The binder covered a mostly helical surface of the transcription modulator YdgT from Mixta, where aromatic and aliphatic side chains lay among charged ones. Every structure and outcome described here was computed rather than measured.

Target sequence: MTTQDYLLKFRKVNTSESLEKLFDHLNYSLTDDQELMNMYRAADHRRAELVSGGRLFNLGEVPKSVWRYVI

Starting nanobody: QVQLVESGGGLVQAGDSLTLSCAASGRTSSTDAMGWFRQHPGKEREFVASILLNRDLTYYADSVKGRFTISRDDVKNMVYLQMNSLKPEDTAVYYCAASDSDYLFYLEEGYKYWGQGTQVTVSS

This is the structural model for those sequences.
Amino acid sequence: MTTQDYLLKFRKVNTSESLEKLFDHLNYSLTDDQELMNMYRAADHRRAELVSGGRLFNLGEVPKSVWRYVI
Amino acid sequence: QVQLVESGGGLVQAGDSLTLSCAASGRTSSTDAMGWFRQHPGKEREFVASILLNRDLTYYADSVKGRFTISRDDVKNMVYLQMNSLKPEDTAVYYCAASDSDYLFYLEEGYKYWGQGTQVTVSS
């Protein structure tokens, strides 16, 4: 699965609690480094969307200023 | 709370190899990620390589993939960057970085602690 594929999966949930449960499940079950990397990128992207009131961003288009609310 | 000191920079010729070292000290038990970044003259700092310490998950910038390898020695609290097949465009100041989180471990924004930098110069 690509980063976009994982992002669409994460977009099916709309709270940080449900996002982190899905992330923890995938982080436990995935063993392939490329799949893990794609999933990690998508999870960070969705975290940025949720702290932005649920606003959707295209991959690579999260404003730099938003990341401080994720970390 | 974490101090980082880079070493191993220098002047080399294109095609040479060089190993950078990063010594971590202080409260290192809470560190989740370590990485290498570089800054070309007049440009913003860019990602080179990183490792998630609890998973040994490594990630590389496309421009260095296949030539550079990040590794670690937990006993010595060291992280290394093996740089092979060096090119003039690899000339930069290289920074070691560390984070208390696995969030954004492939971006500058994910890193809290920074070393002073070490100069790598690759002549043609």

Numbering is sequential along each chain and follows no antibody scheme. At the start, the binder's CDR2 loop lay along the target from N27 to R41. CDR3 covered target M37, Y40 and D44 and extended to W67 and V70, while E44 in the binder's framework formed a salt bridge with target K64.

## Candidate 1: position 55

R to K at position 55 was predicted to be neutral for binding and was not kept. The CDR2 arginine had hydrogen-bonded to the side chain of target N27 and the backbones of N27 and L30, and rested against L36. Lysine retained only the N27 backbone bond, and binder D102 left target Y40, apparently at little cost.

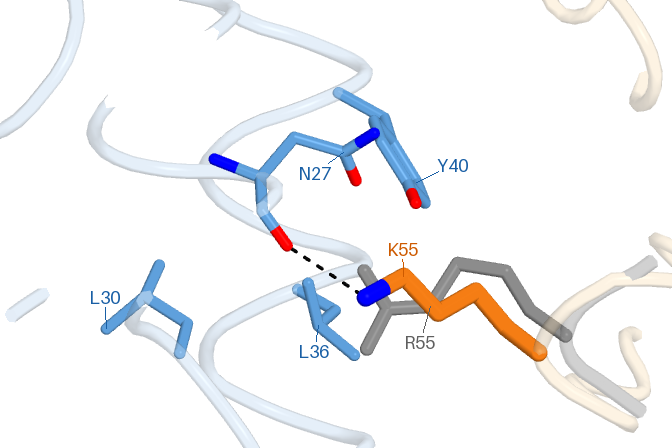
R to K at position 55, with the old side chain gray, the new one orange and target N27, L30, L36 and Y40 blue. In every panel, a dashed line is a polar contact in that particular model; the description keeps to bonds found in a majority of the models.

## Candidate 2: positions 102, 106 and 107

With D to Y at position 102, Y to V at position 106 and L to I at position 107, all in CDR3, the binder was expected to bind more weakly. Position 102 traded target Y40 for F23, and I107 stayed against target W67. V106 lost tyrosine's packing with target M37 and R41 and its hydrogen bond to D44, a plausible cause that this candidate did not isolate.

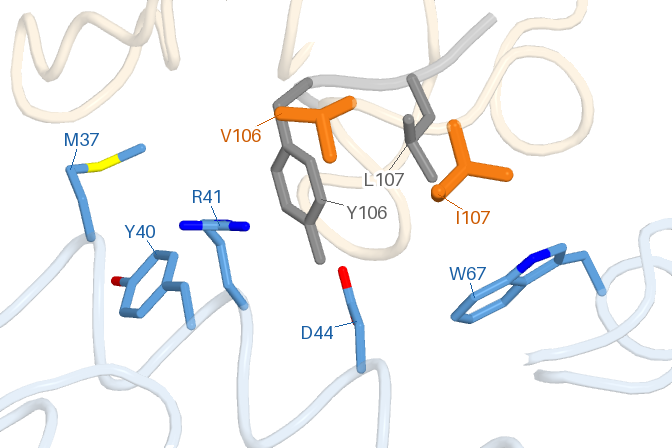
Y to V at position 106 and L to I at position 107, near target M37, R41, D44 and W67.

## Candidate 3: positions 57, 104 and 106

After L to K at position 57, L to N at position 104 and Y to D at position 106, predicted affinity fell sharply. The original residues had touched target D33, D44 and W67, along with M37 and R41, but the variant could not be placed reliably. Stripping out hydrophobic surface and putting an acid near target D44 may both have hurt.

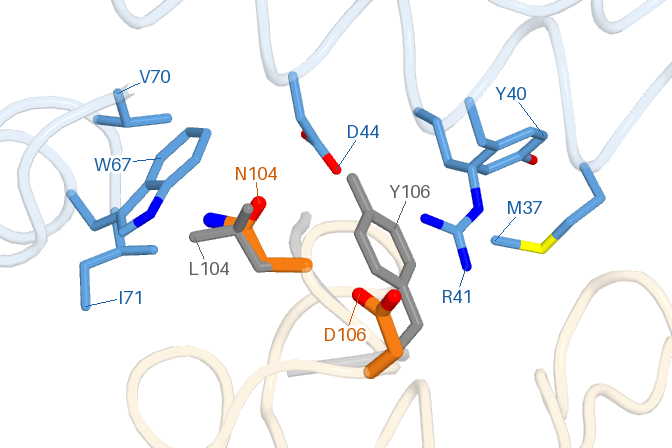
Y to D at position 106 and L to N at position 104, overlaid on the earlier pose near target R41, D44 and W67.

## Candidate 4: position 55

With R to M at position 55, the binder's modelled hold loosened greatly, and no dependable pose emerged. Methionine is long but has neither the charge nor the hydrogen-bond donors of arginine and lysine. That suggested a need for a positive donor beside the backbone of target N27.

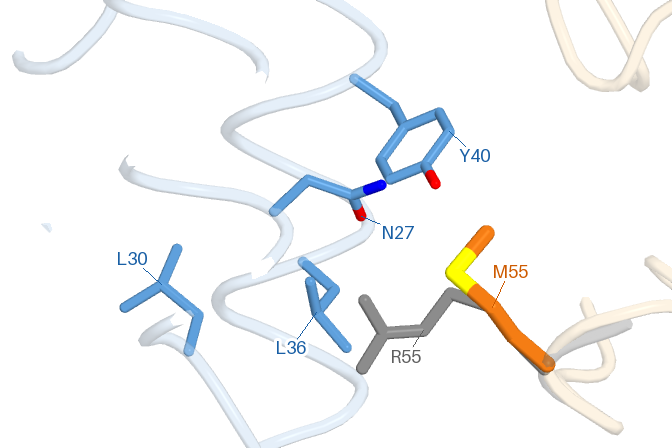
R to M at position 55, overlaid on the earlier pose near target N27, L30 and L36.

## Candidate 5: position 109

The predicted effect of E to S at position 109 was to reduce binding. This CDR3 glutamate had lain against target K64 and W67 and formed a salt bridge with the lysine. Serine, probably too short for either partner, only grazed target I71.

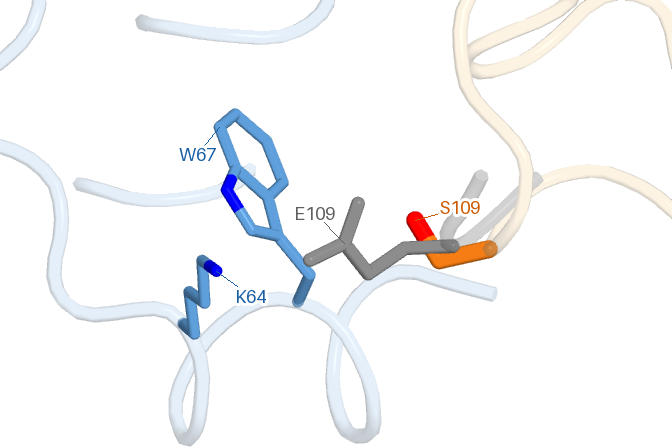
E to S at position 109, beside target K64 and W67.

## Candidate 6: position 104

For L to M at position 104, computed affinity was similar, and leucine stayed. Methionine preserved the backbone hydrogen bond to target D44 and the packing against D44 and W67. It also reached target V70, while binder Y103 shifted from V70 to I71. Either hydrophobic side chain seemed to fill this site adequately.

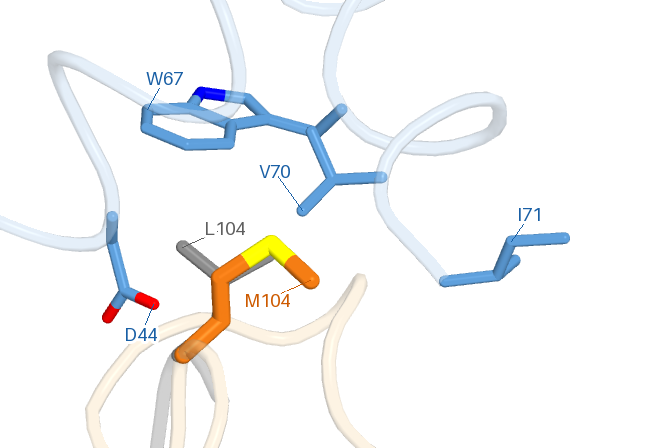
L to M at position 104, among target D44, W67, V70 and I71.

## Candidate 7: position 59

Y to I at position 59 neither helped nor hindered predicted binding and was not adopted. Isoleucine still met target M37 but gave up the CDR2 tyrosine's packing and hydrogen bond with target R41, so those contacts appeared dispensable.

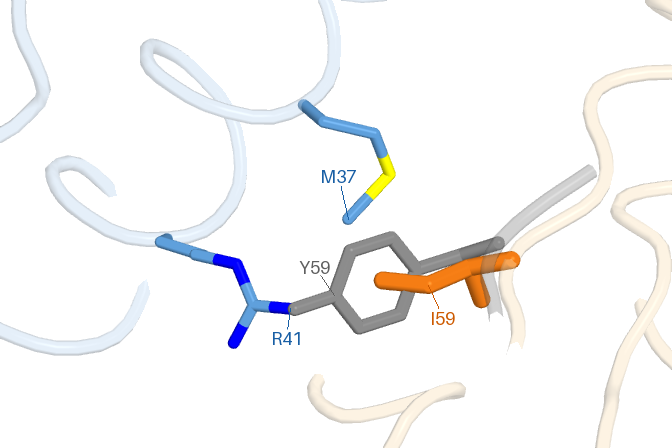
Y to I at position 59, beside target M37 and R41.

## Candidate 8: position 109

The variant with E to W at position 109 was expected to bind far more weakly. Tryptophan leaned on target K64 but lost the salt bridge and the contact with target W67. Serine had lost those too at a smaller cost, so the bulky ring may have added a penalty of its own.

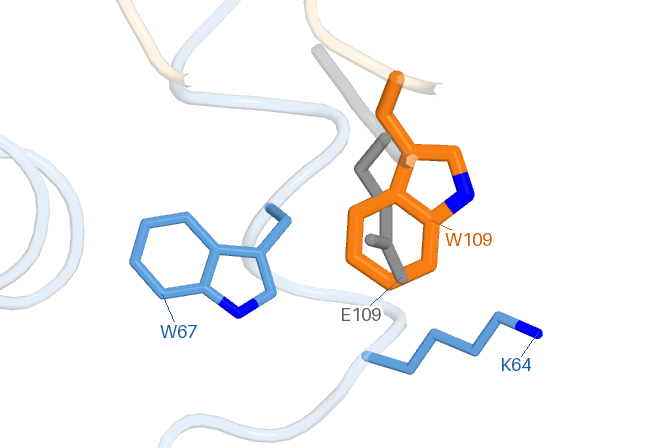
E to W at position 109, beside target K64 and W67.

## Candidate 9: positions 59, 107 and 109

After Y to F at position 59, L to F at position 107 and E to Q at position 109, the binder showed a large loss in predicted affinity. The mutations removed a hydroxyl near target R41, added bulk beside W67 and neutralized a partner of K64. Without a trustworthy pose, their contributions could not be separated.

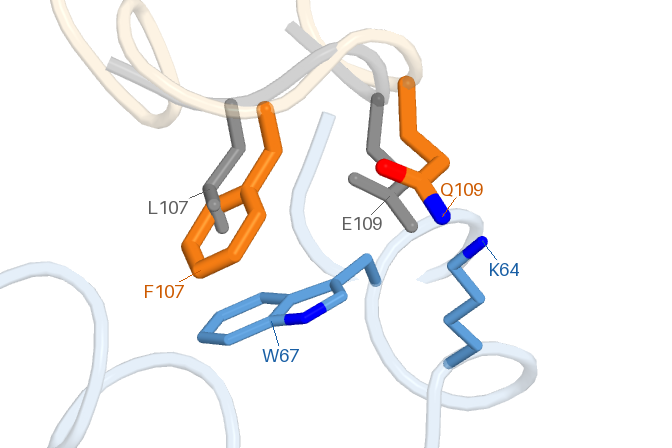
E to Q at position 109 and L to F at position 107, overlaid on the earlier pose near target K64 and W67.

## Candidate 10: positions 57, 103 and 106

With L to Y at position 57, Y to W at position 103 and Y to F at position 106, the modelled grip became much looser, and the binder's placement was uncertain. Larger side chains replaced those facing target D33, R47 and V70, and phenylalanine lacked the hydroxyl for bonding to target D44. Any of these could have contributed.

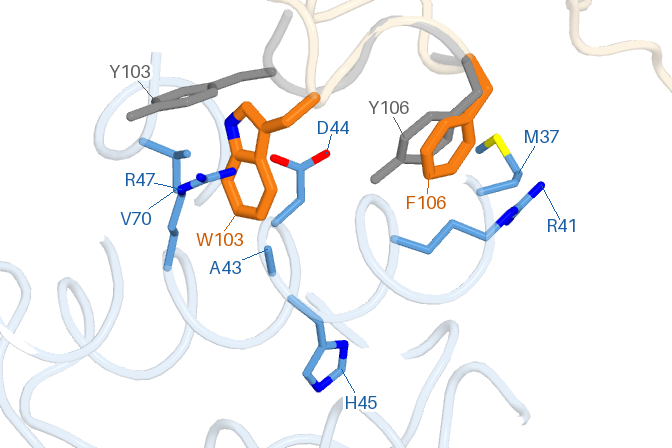
Y to W at position 103 and Y to F at position 106, overlaid on the earlier pose near target R41, D44, R47 and V70.

## Candidate 11: position 57

L to I at position 57 greatly reduced predicted binding. Leucine had packed against target D33, whereas isoleucine met L36 and Y40. Binder D102 and Y103 also lost target Y40 and V70, respectively, but both losses had been tolerated separately before. Branching next to the backbone may have suited CDR2 poorly, though the contacts did not explain so large an effect.

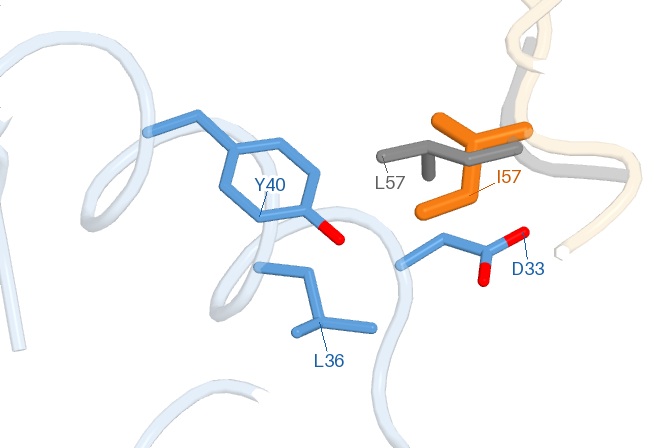
L to I at position 57, among target D33, L36 and Y40.

## Candidate 12: positions 55, 103 and 107

For R to K at position 55, Y to W at position 103 and L to R at position 107 together, computed affinity was higher. This replaced the starting sequence as the best design so far.

K55 again held only the backbone of target N27. W103 kept target R47 and V70 and also reached E20, R107 took over leucine's packing against target W67, and binder L104 gained target V70. Meanwhile, binder E109 lost target K64, salt bridge included, and binder D102 lost target Y40. The lysine had been neutral alone, which pointed toward the CDR3 mutations without singling out either.

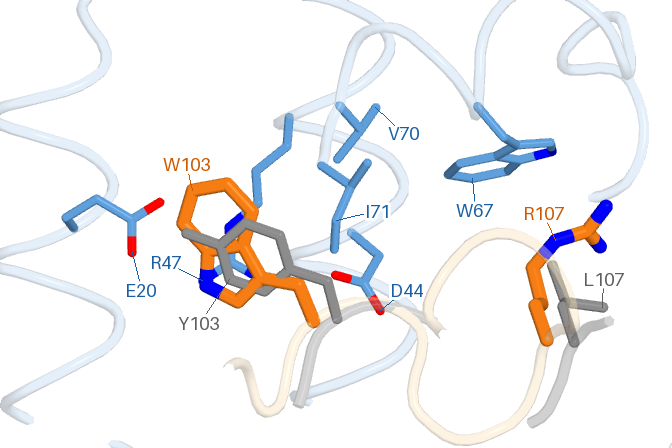
Y to W at position 103 and L to R at position 107, near target E20, R47, W67 and V70.

## Candidate 13: position 110

In this new background, G to Y at position 110 was predicted to hinder binding severely. The CDR3 glycine had only brushed target I71, and the variant found no convincing pose. There may have been no room for a ring, or the loop may have needed glycine's backbone freedom.

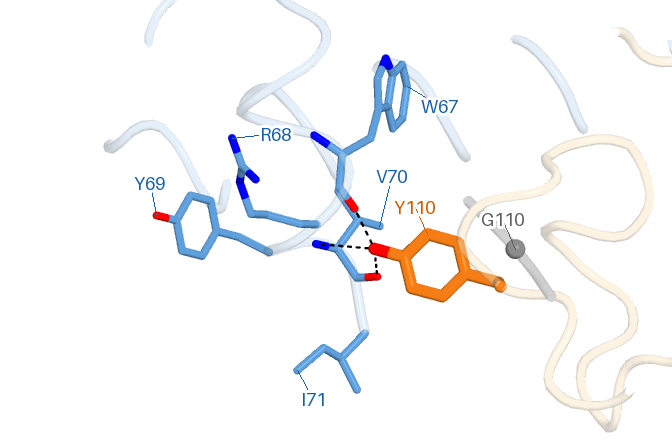
G to Y at position 110, beside target W67 through I71.

## Candidate 14: position 109

E to D at position 109 was expected to give weaker binding than the best design so far. Aspartate kept the contact with target W67 and restored a salt bridge to K64, but binder R107 now lay close to that same positive lysine. Repulsion may have offset the bridge, which evidently did not guarantee a benefit.

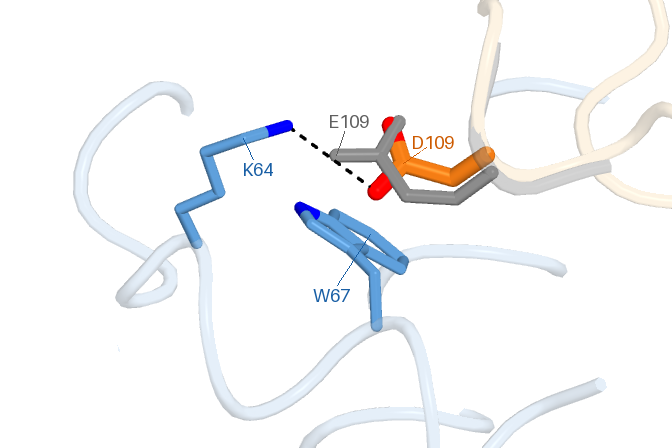
E to D at position 109, beside target K64 and W67.

## Candidate 15: positions 57, 105 and 109

After L to S at position 57, F to I at position 105 and E to R at position 109, predicted affinity dropped steeply, leaving no reliable structure. Binder L57 had covered target D33 and Y40, F105 had covered M37 and Y40, and E109 had touched W67. Reduced packing around target Y40 and another positive charge near K64 were both possible causes.

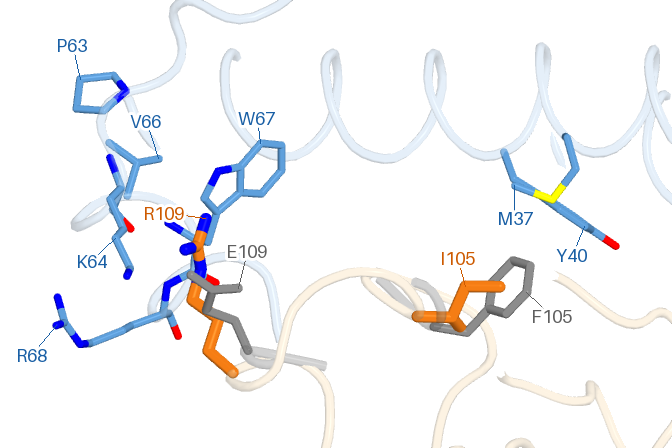
E to R at position 109 and F to I at position 105, overlaid on the earlier pose near target M37, Y40, K64 and W67.

## Candidate 16: position 106

With Y to V at position 106 alone, the binder's modelled hold loosened greatly. Tyrosine had lain against target R41 and hydrogen-bonded to D44, while valine made no lasting contact. This isolated a mutation from candidate 2 and suggested that the ring's reach, its hydroxyl or both were needed.

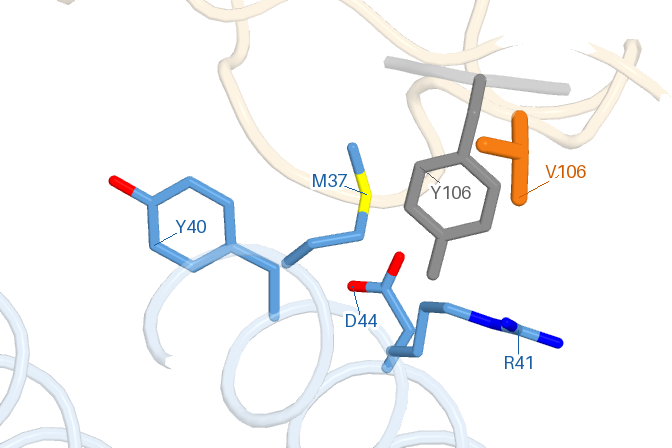
Y to V at position 106, among target M37, Y40, R41 and D44.

## Candidate 17: position 103

The predicted effect of W to R at position 103 was to improve binding, making this the best design so far. Where tryptophan had simply rested against target E20, arginine formed a salt bridge. It kept the packing with target R47 and V70 and added a hydrogen bond to the V70 backbone. Binder D102 and Y106 also gained packing against target Y40 and D44, respectively. Together these gains apparently outweighed placing a positive charge near target R47.

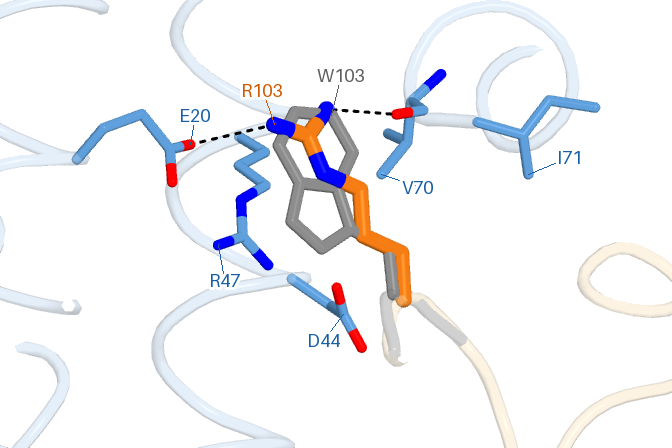
W to R at position 103, among target E20, R47 and V70.

## Candidate 18: position 102

For D to E at position 102, computed affinity was similar to that of the best design so far, and aspartate was retained. The longer acid kept target Y40, reached F23 and formed a salt bridge with R47, while binder K55 picked up target L36. Why these extra contacts brought no benefit was unclear.

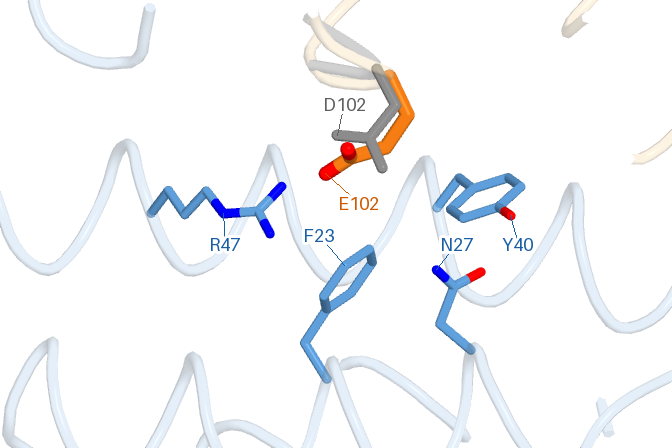
D to E at position 102, among target F23, N27, Y40 and R47.

## Candidate 19: positions 102, 103 and 104

Together, D to G at position 102, R to N at position 103 and L to M at position 104 were predicted to hinder binding severely. Glycine let go of target Y40. Asparagine hydrogen-bonded to target R47 and the I71 backbone but lost the E20 salt bridge and the V70 contacts. Methionine kept leucine's contacts and had been neutral earlier, so the other two mutations were the likelier causes.

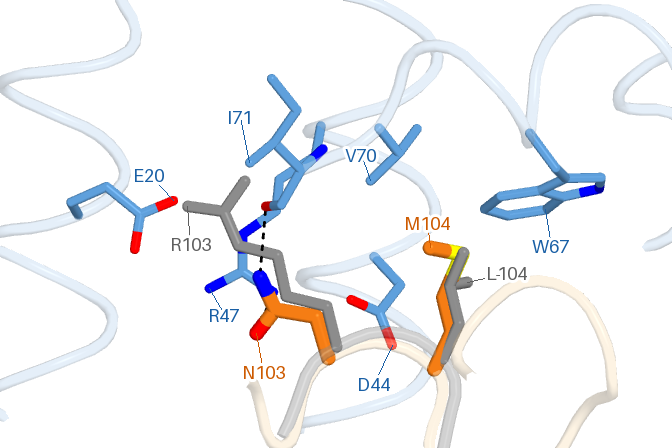
L to M at position 104 and R to N at position 103, near target E20, D44, R47, W67 and V70.

## The final design and what the target favored

The best design overall was candidate 17, predicted to bind far better than the start. It carried R to K at position 55, Y to R at position 103 and L to R at position 107.

Final sequence: QVQLVESGGGLVQAGDSLTLSCAASGRTSSTDAMGWFRQHPGKEREFVASILLNKDLTYYADSVKGRFTISRDDVKNMVYLQMNSLKPEDTAVYYCAASDSDRLFYREEGYKYWGQGTQVTVSS

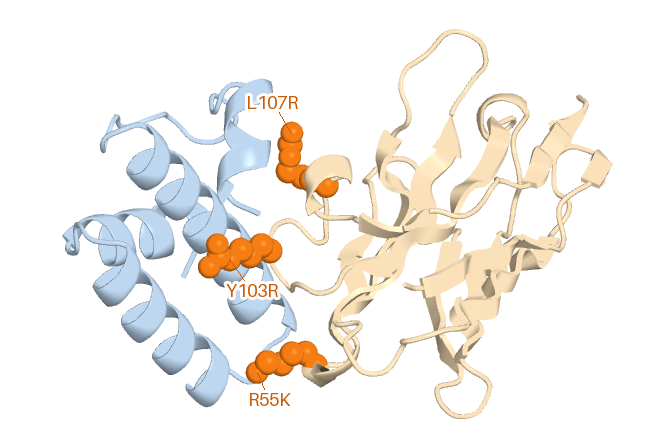
The whole final complex, with the target pale blue, the binder pale orange and the side chains that differ from the start as orange spheres.

The predictions favored a hydrophobic CDR3 center with well-placed polar groups around it. That center comprised leucine or methionine at 104 against target D44 and W67, tyrosine at 106 reaching target R41 and D44, and F105, never mutated alone, over target M37 and Y40. Around it, they favored arginine at 103 facing target E20 and the V70 backbone, lysine or arginine at 55 beside target N27, leucine at 57, and glutamate at 109 against target W67. Arginine at 107 fitted beside the same tryptophan, although its own contribution was not isolated. Position 59 accepted isoleucine, and position 102 accepted either acid.

The predictions argued against shrinking binder Y106 to valine, removing the positive donor at 55, putting a bulky ring at 109 or 110, or shortening E109. Even isoleucine in place of L57 was strongly disfavored, so chemical similarity alone was a poor guide on this surface.